Student: The target is a nuclear transport factor 2 family protein from Gammaproteobacteria.

Target sequence: MEELFKKYNAAWDALNPRAIADLYRLPCAISDSDGVNVFCDNLSLTKKLTKNCEDMASFGYLEAKFNILNQHSLDTDQVAVTIGWRIRTASQDIEFRALYICHQIEEKWYVYSANVYRGSFNNAYTTGD

Starting minibinder, 87 residues: NSSKSYSAAELSKILNDLKSQSDISDEEAIIGLVKLMEEVMREISKLNEKLEKDPDNEEIEEEIEEYQEAFVEVLQRLKEVIEEKEQ

Predicted complex (target, then binder):
């Protein structure tokens, strides 16, 4: 998972919607402030990611950092992973979380579903039992 | 299995049943919720194809919105199960 999200972070830092789309498999879903959308072709996915990159650029996007908060193996080729995101912008840092469902196809990991929601970059408190 | 269809209400009931089962592990609940999310995605994909052929059909658009709401409910439950382990 670390390698996939390093590439995903780098593609976002470049604000490159085609590079981001290359890390998705089709069909895929994106759930964010625009609602839930399912994409069955590269053109529609790239159009969505272009809009998201333009929105981030308008906020003054500079760079992002990610934190793997949780990872759950669903099958040999499927993982659910929760990422804390911190985006540095020209004005202020933005924090949120995303839950990703990832599929492995021919030894390479792809995002199947990206689900953005409100949350912190880190866990606020961790209590050991 | 393009012939199978779930209403948004049926998906919400399945979701509540998964949440209320006290004898399943958190990992089993996560797997079930992800499978349910995938079924909702499949229903939305079918409706998107229908809407592409009939782009002004408000009934199809309303159906899509119902499944989008079901998707959000599944996501909310999945987030709750995962984040409860963080506390």
């Amino acid at each position: 998972m670390e390698e996939l999200f390093k590439k995903y972070n780098a593609a976002w830092d470049a604000l490159n919607p085609r590079a981001i789309a290359d890390l998705y498999r089709l069909p895929c879903a994106i759930s964010d402030s625009d609602g839930v959308n399912v994409f069955c072709d590269n053109l529609s996915l790239t159009k969505k990611l272009t809009k998201n990159c333009e929105d981030m650029a308008s906020f003054g996007y500079l760079e992002a950092k990610f934190n793997i908060l949780n990872q759950h193996s669903l099958d040999t080729d499927q993982v659910a992973v929760t990422i804390g995101w911190r985006i540095r912008t020209a004005s202020q840092d933005i924090e949120f979380r995303a839950l990703y469902i990832c599929h492995q196809i021919e030894e390479k990991w792809y995002v199947y579903s990206a689900n953005v929601y409100r949350g912190s970059f880190n866990n606020a408190y961790t209590t050991g039992d | 299995n393009s012939s199978k269809s779930y209403s948004a209400a049926e998906l919400s009931k399945i979701l509540n049943d998964l949440k209320s089962q006290s004898d399943i592990s958190d990992e089993e609940a996560i797997i079930g919720l992800v499978k349910l999310m995938e079924e909702v995605m499949r229903e939305i994909s079918k409706l998107n194809e229908k809407l592409e052929k009939d782009p002004d059909n408000e009934e199809i658009e309303e159906e899509i919105e119902e499944y989008q709401e079901a998707f959000v409910e599944v996501l909310q439950r999945l987030k709750e199960v995962i984040e409860e382990k963080e506390q």

How does this design sit?

Tutor: Every structure and effect on binding here is computed, not measured. The binder lays helices 2 and 3 across the target's strands. Its Val34, Met41 and Leu78 meet target Leu74, Ala29 and Leu99 respectively, while its Gln68 hydrogen-bonds to the backbone of target Val36. Each trial edits the best design so far, the parent.

Student: What does E86D do?

Tutor: Binder Glu86, at the end of helix 3, hydrogen-bonds to target Asn70 and forms a salt bridge with Arg97. The variant comes out ahead in the prediction and becomes the parent. The shorter Asp86 keeps only the hydrogen bond, so the contacts don't explain the gain.

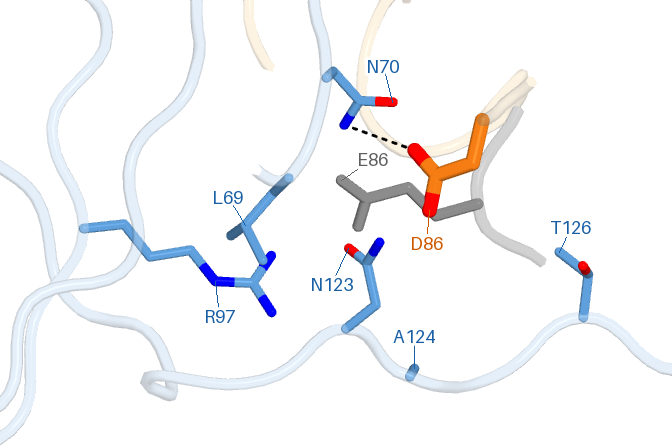
E86D near target Asn70 and Arg97, with the old side chain gray, the new one orange and target residues blue. The close-ups each come from a single predicted structure, whose polar contacts are dashed; the text follows the consensus of the predictions, so the two can differ.

Student: And V72Q+K79I?

Tutor: On helix 3, Val72 grazes target Val36, and Lys79 lies against target Tyr117. The modelled interaction gets much stronger, and both edits are kept. Gln72 rests on Val36 and hydrogen-bonds to target Ser31, Ile79 stays against Tyr117, and binder Glu38 gains a hydrogen bond to target Gln78. The new bonds may help, as may a nonpolar neighbor for the aromatic ring.

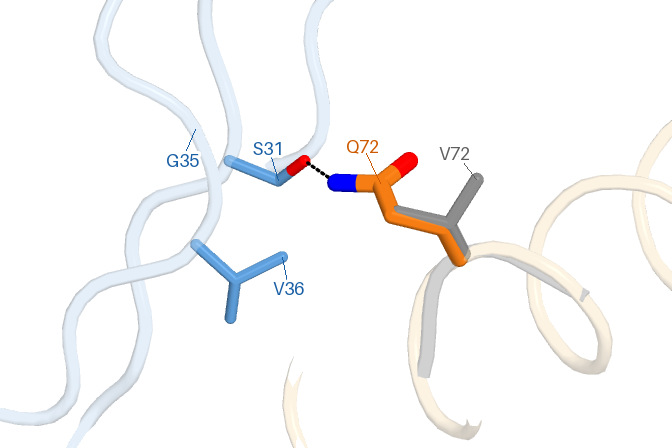
V72Q beside target Ser31 and Val36.

Student: What about V34A+E38Y+N48Q+Q68K?

Tutor: On helix 2, Val34 touches target Leu74 and Ile101, and Glu38 meets target Gln78 and Tyr112. Binder Asn48 and Gln68 hydrogen-bond to the target backbone at Val38 and Val36. This set outperforms the parent in silico and is carried forward.

Both backbone bonds survive, Ala34 keeps Leu74, and Tyr38 keeps Tyr112, but the bonds to target Gln78 and Ser31 go. Binder Met37 now reaches Ile101, and binder Met41 trades Tyr112 for target Pro27 and Val38. Helix 2 may settle more snugly, though no single edit can be credited.

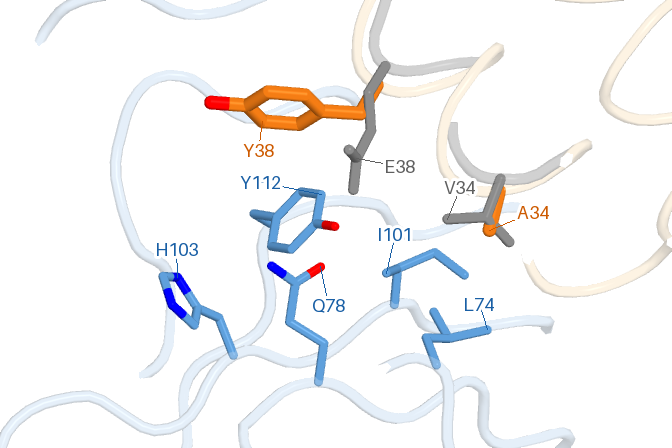
E38Y and V34A among target Leu74, Gln78, Ile101 and Tyr112.

Student: How does I31E+M41L+L75N+I79F fare?

Tutor: Binder Ile31, Leu75 and Ile79 touch target Leu74, Asn115 and Tyr117 respectively, while Met41 spans target Pro27, Cys28, Ala29 and Val38. The variant is a far poorer predicted binder, so the parent stays. Glu31 hardly reaches Leu74, and Leu41 exchanges Pro27 and Ala29 for target Tyr112. Asn75 keeps its partner and Phe79 spreads further, but binder Glu83 loses a salt bridge to target Arg97. That loss and the altered nonpolar packing could both contribute.

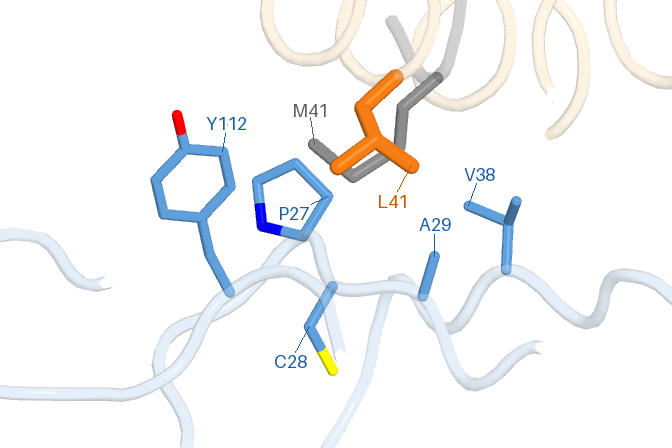
M41L with target Pro27, Cys28, Ala29, Val38 and Tyr112.

Student: What happens with A34L+I44R+Q48E+D86E?

Tutor: In the parent, Ala34 touches target Leu74, Ile44 and Gln48 hold target Val38, and Asp86 hydrogen-bonds to target Asn70 and His72. The variant falls far behind in the prediction and is dropped. It cannot be placed reliably on the target, so its contacts are unknown. Putting charges beside nonpolar Val38 is one possible cost.

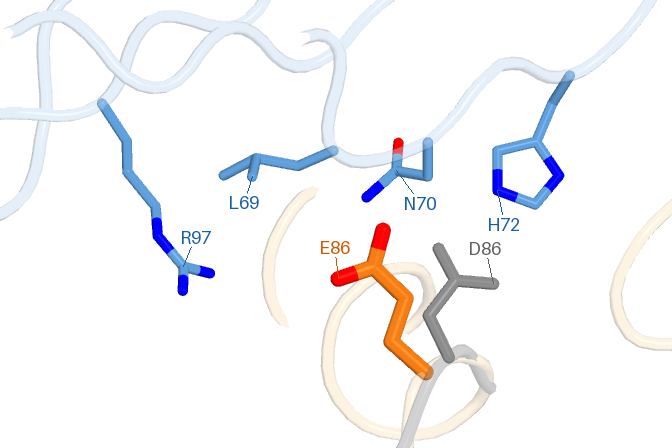
D86E near target Asn70, His72 and Arg97, with the variant laid onto the parent's pose.

Student: And E83L alone?

Tutor: Glu83, on helix 3, forms salt bridges with target Arg97 and Arg118 and hydrogen-bonds to Tyr117. The modelled interaction gets weaker, and the parent stands. Leu83 finds no lasting partner, and binder Glu27 loses its bond to target His72. This basic patch probably favors a carboxylate, whose charge and hydrogen bonding leucine cannot replace.

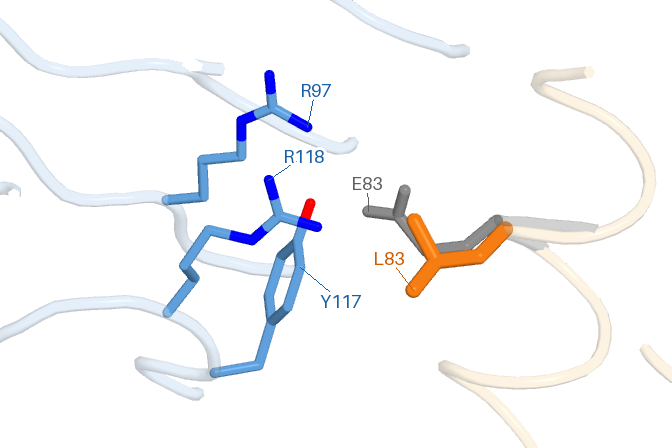
E83L beside target Arg97, Tyr117 and Arg118.

Student: What of I31S+Q72V+I82E+E83Q?

Tutor: Binder Ile31 touches target Leu74, Gln72 target Val36, Ile82 target His72 and Leu99, and Glu83 that basic patch. The set heavily underperforms in silico and is discarded. Ser31, Val72 and Gln83 only brush the target, while Glu82 shifts to target Asn70 and hydrogen-bonds to Thr82. That bond apparently cannot repay the lost packing and salt bridges.

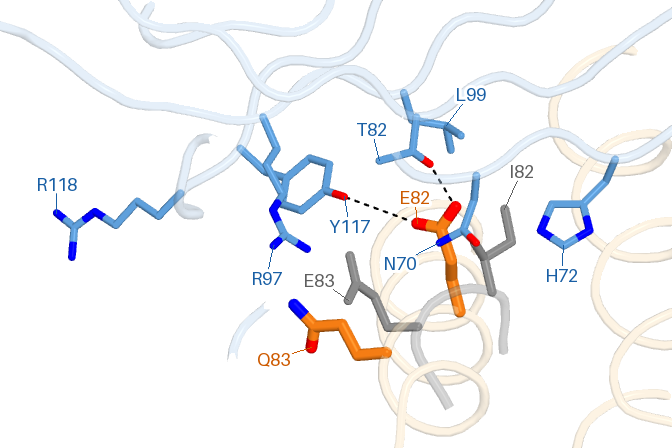
I82E and E83Q among target Asn70, His72, Thr82, Arg97, Leu99 and Tyr117.

Student: How about E27K+M37E+Y38F+L75F?

Tutor: Binder Glu27 hydrogen-bonds to target His72, while Met37, Tyr38 and Leu75 meet target Ile101, Tyr112 and Asn115 respectively. This is a poorer predicted binder and is not kept. Lys27 loses His72, Phe38 keeps Tyr112, Phe75 adds target Leu99 and Tyr117, and Glu37 hydrogen-bonds to target Ser113 and Asn115. Stripping water from a charge beside Ile101 may cost more than those bonds return.

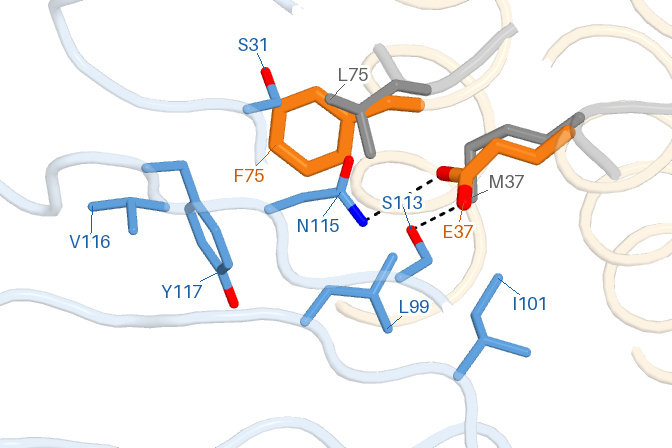
M37E and L75F near target Leu99, Ile101, Ser113, Asn115 and Tyr117.

Student: What does M37L+F71Y give?

Tutor: Binder Met37 lies on target Ile101, and Phe71, on helix 3, covers target Ala29 and Val36. The prediction is about level, so the parent remains. Tyr71 adds hydrogen bonds to target Ser113 and Asn115, while Leu37 scarcely reaches Ile101. The effects might cancel, or both might be small.

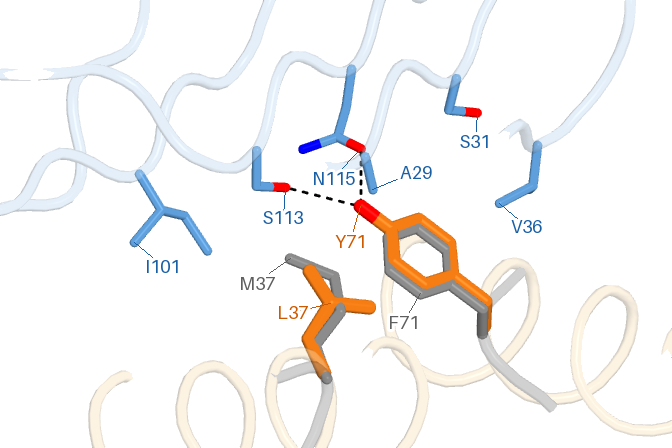
F71Y and M37L with target Ala29, Val36, Ile101, Ser113 and Asn115.

Student: And I31K+Y38I+A70L+K85A?

Tutor: Binder Ile31, Tyr38 and Lys85 touch target Leu74, Tyr112 and His72 respectively, and Ala70 has no regular partner. The result is a better predicted binder and becomes the parent. Lys31 still leans on Leu74, Ile38 meets both Tyr112 and target Ile101, and Leu70 and Ala85 make no lasting contact. Binder Met41 regains Tyr112, and Ser45 reaches target Pro27. Branched, nonpolar Ile38 may fit its site well, though its share is not isolated.

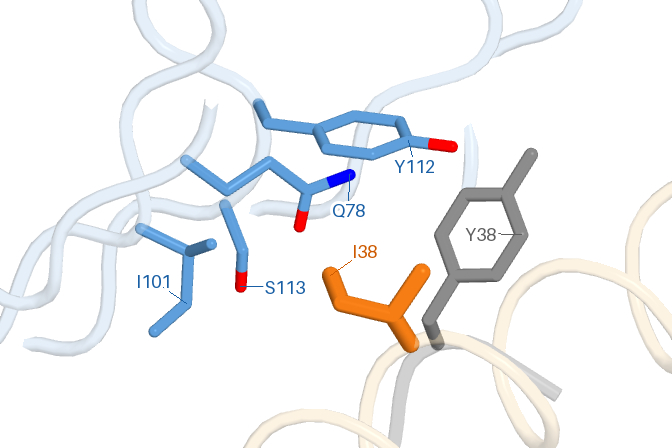
Y38I beside target Ile101 and Tyr112.

Student: What about E84L?

Tutor: Glu84, on helix 3, has no persistent contact with the target. Predicted binding is essentially unchanged, and the edit is left out. Leu84 finds no partner either, which probably explains the tie.

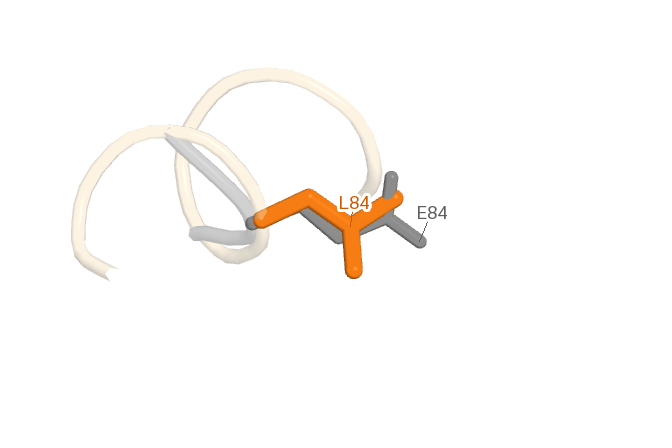
E84L, with no target residue close enough to draw.

Student: How does E27M+K31E+Q72L+E83D do?

Tutor: Binder Glu27 bonds to target His72, Lys31 and Gln72 touch target Leu74 and Val36, and Glu83 engages target Arg97 and Tyr117. The variant comes out behind in the prediction and is set aside. Met27, Glu31 and Leu72 keep those neighbors, though the His72 hydrogen bond goes, and Asp83 falls almost out of reach. Position 83 may need length as well as charge.

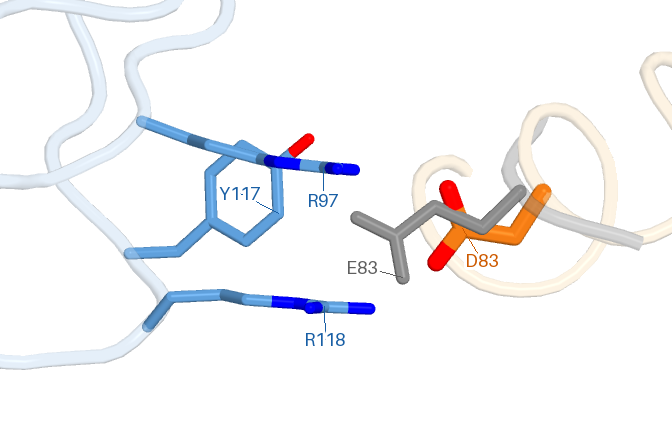
E83D near target Arg97, Tyr117 and Arg118.

Student: And F71Y by itself?

Tutor: Binder Phe71 still covers target Ala29 and Val36. The two designs perform about equally in silico, so phenylalanine stays. Tyr71 keeps both contacts and hydrogen-bonds to target Asn115, while binder Glu83 gains a salt bridge to target Arg118. The hydroxyl may merely trade a bond with water for one with the target.

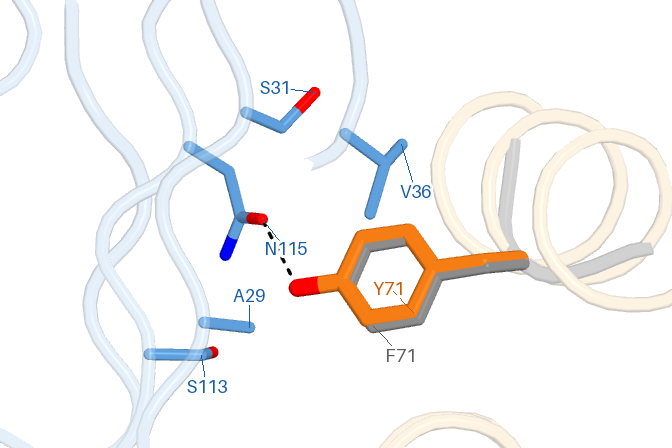
F71Y with target Ala29, Val36 and Asn115.

Student: What happens with M41Y+Q48F?

Tutor: On helix 2, Met41 nestles among target Pro27, Cys28, Ala29, Val38 and Tyr112, and Gln48 bonds to the Val38 backbone. The pair underperforms in silico and is dropped. Tyr41 bonds to the Tyr112 backbone but loses Pro27, Phe48 touches Val38 without a hydrogen bond, and binder Ile38 loses Tyr112. A rigid ring may fit less well than flexible methionine, or the missing bond may matter.

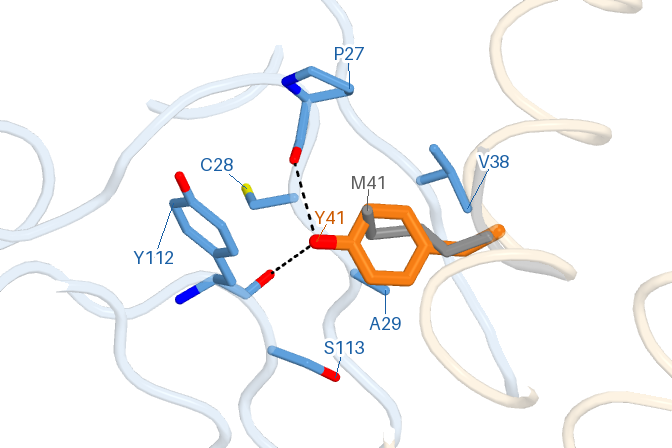
M41Y among target Pro27, Cys28, Ala29, Val38 and Tyr112.

Student: What of S20A+K53E+E63D+F71Y?

Tutor: Of these binder residues, only Phe71 consistently touches the target, at Ala29 and Val36. The modelled interaction holds about steady, and the parent is retained. Tyr71 again bonds to target Asn115 without evident benefit, and the others stay clear of the interface.

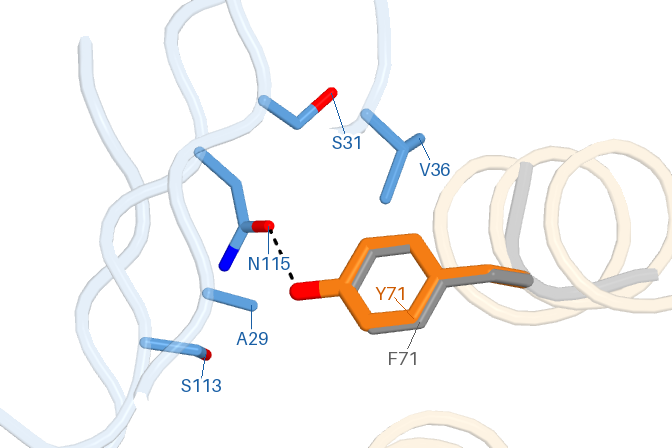
F71Y beside target Ala29, Val36 and Asn115.

Student: And S22E+E49K?

Tutor: Neither binder Ser22, in a loop, nor Glu49, on helix 2, has a stable target partner. The prediction is roughly a tie, so neither edit is kept. Glu22 stays free, and Lys49 reaches target Cys40, a contact that seems to add little.

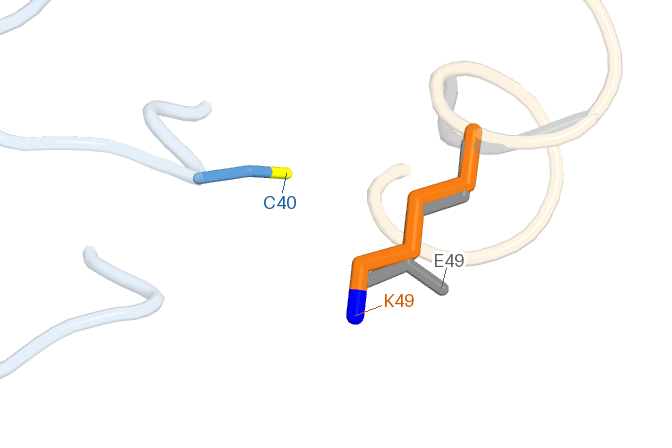
E49K next to target Cys40.

Student: Which design is best overall?

Tutor: The parent produced by I31K+Y38I+A70L+K85A: NSSKSYSAAELSKILNDLKSQSDISDEEAIKGLAKLMIEVMREISKLQEKLEKDPDNEEIEEEIEEYKELFQEVLQRLIEVIEEADQ

Relative to the start, it carries I31K+V34A+E38I+N48Q+Q68K+A70L+V72Q+K79I+K85A+E86D. It is a far better predicted binder, with a confidently modelled interface.

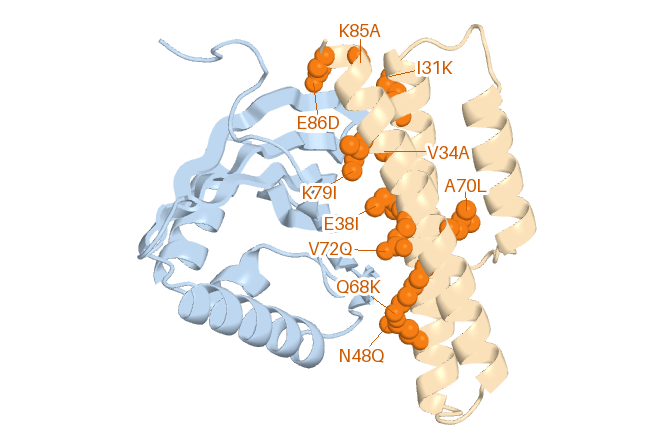
The whole final complex, target pale blue and binder pale orange, with side chains that differ from the start as orange spheres.

Student: So what does this target want from a binder?

Tutor: The predictions favor a nonpolar center. Helix 2 offers Met37, Ile38 and flexible Met41 to the target surface around Ile101, Tyr112 and Ala29. Helix 3 lays Phe71, Leu75, Leu78, Ile79 and Ile82 across target Val36, Asn115, Leu99 and Tyr117.

Around that center, they favor polar side chains of suitable reach: Glu83 for target Arg97 and Tyr117, Asp86 for target Asn70, Glu27 for target His72, and Gln48 and Lys68 for the target's backbone. Single edits support Glu83 and Asp86, while the rest are inferred from contacts and grouped edits.

The predictions discourage removing or shortening the acid at binder position 83 and, less certainly, placing charges at 37, 44 or 82 or replacing Met41. An extra hydrogen bond from Tyr71 brings no predicted gain, nor does changing exposed Glu84 to leucine.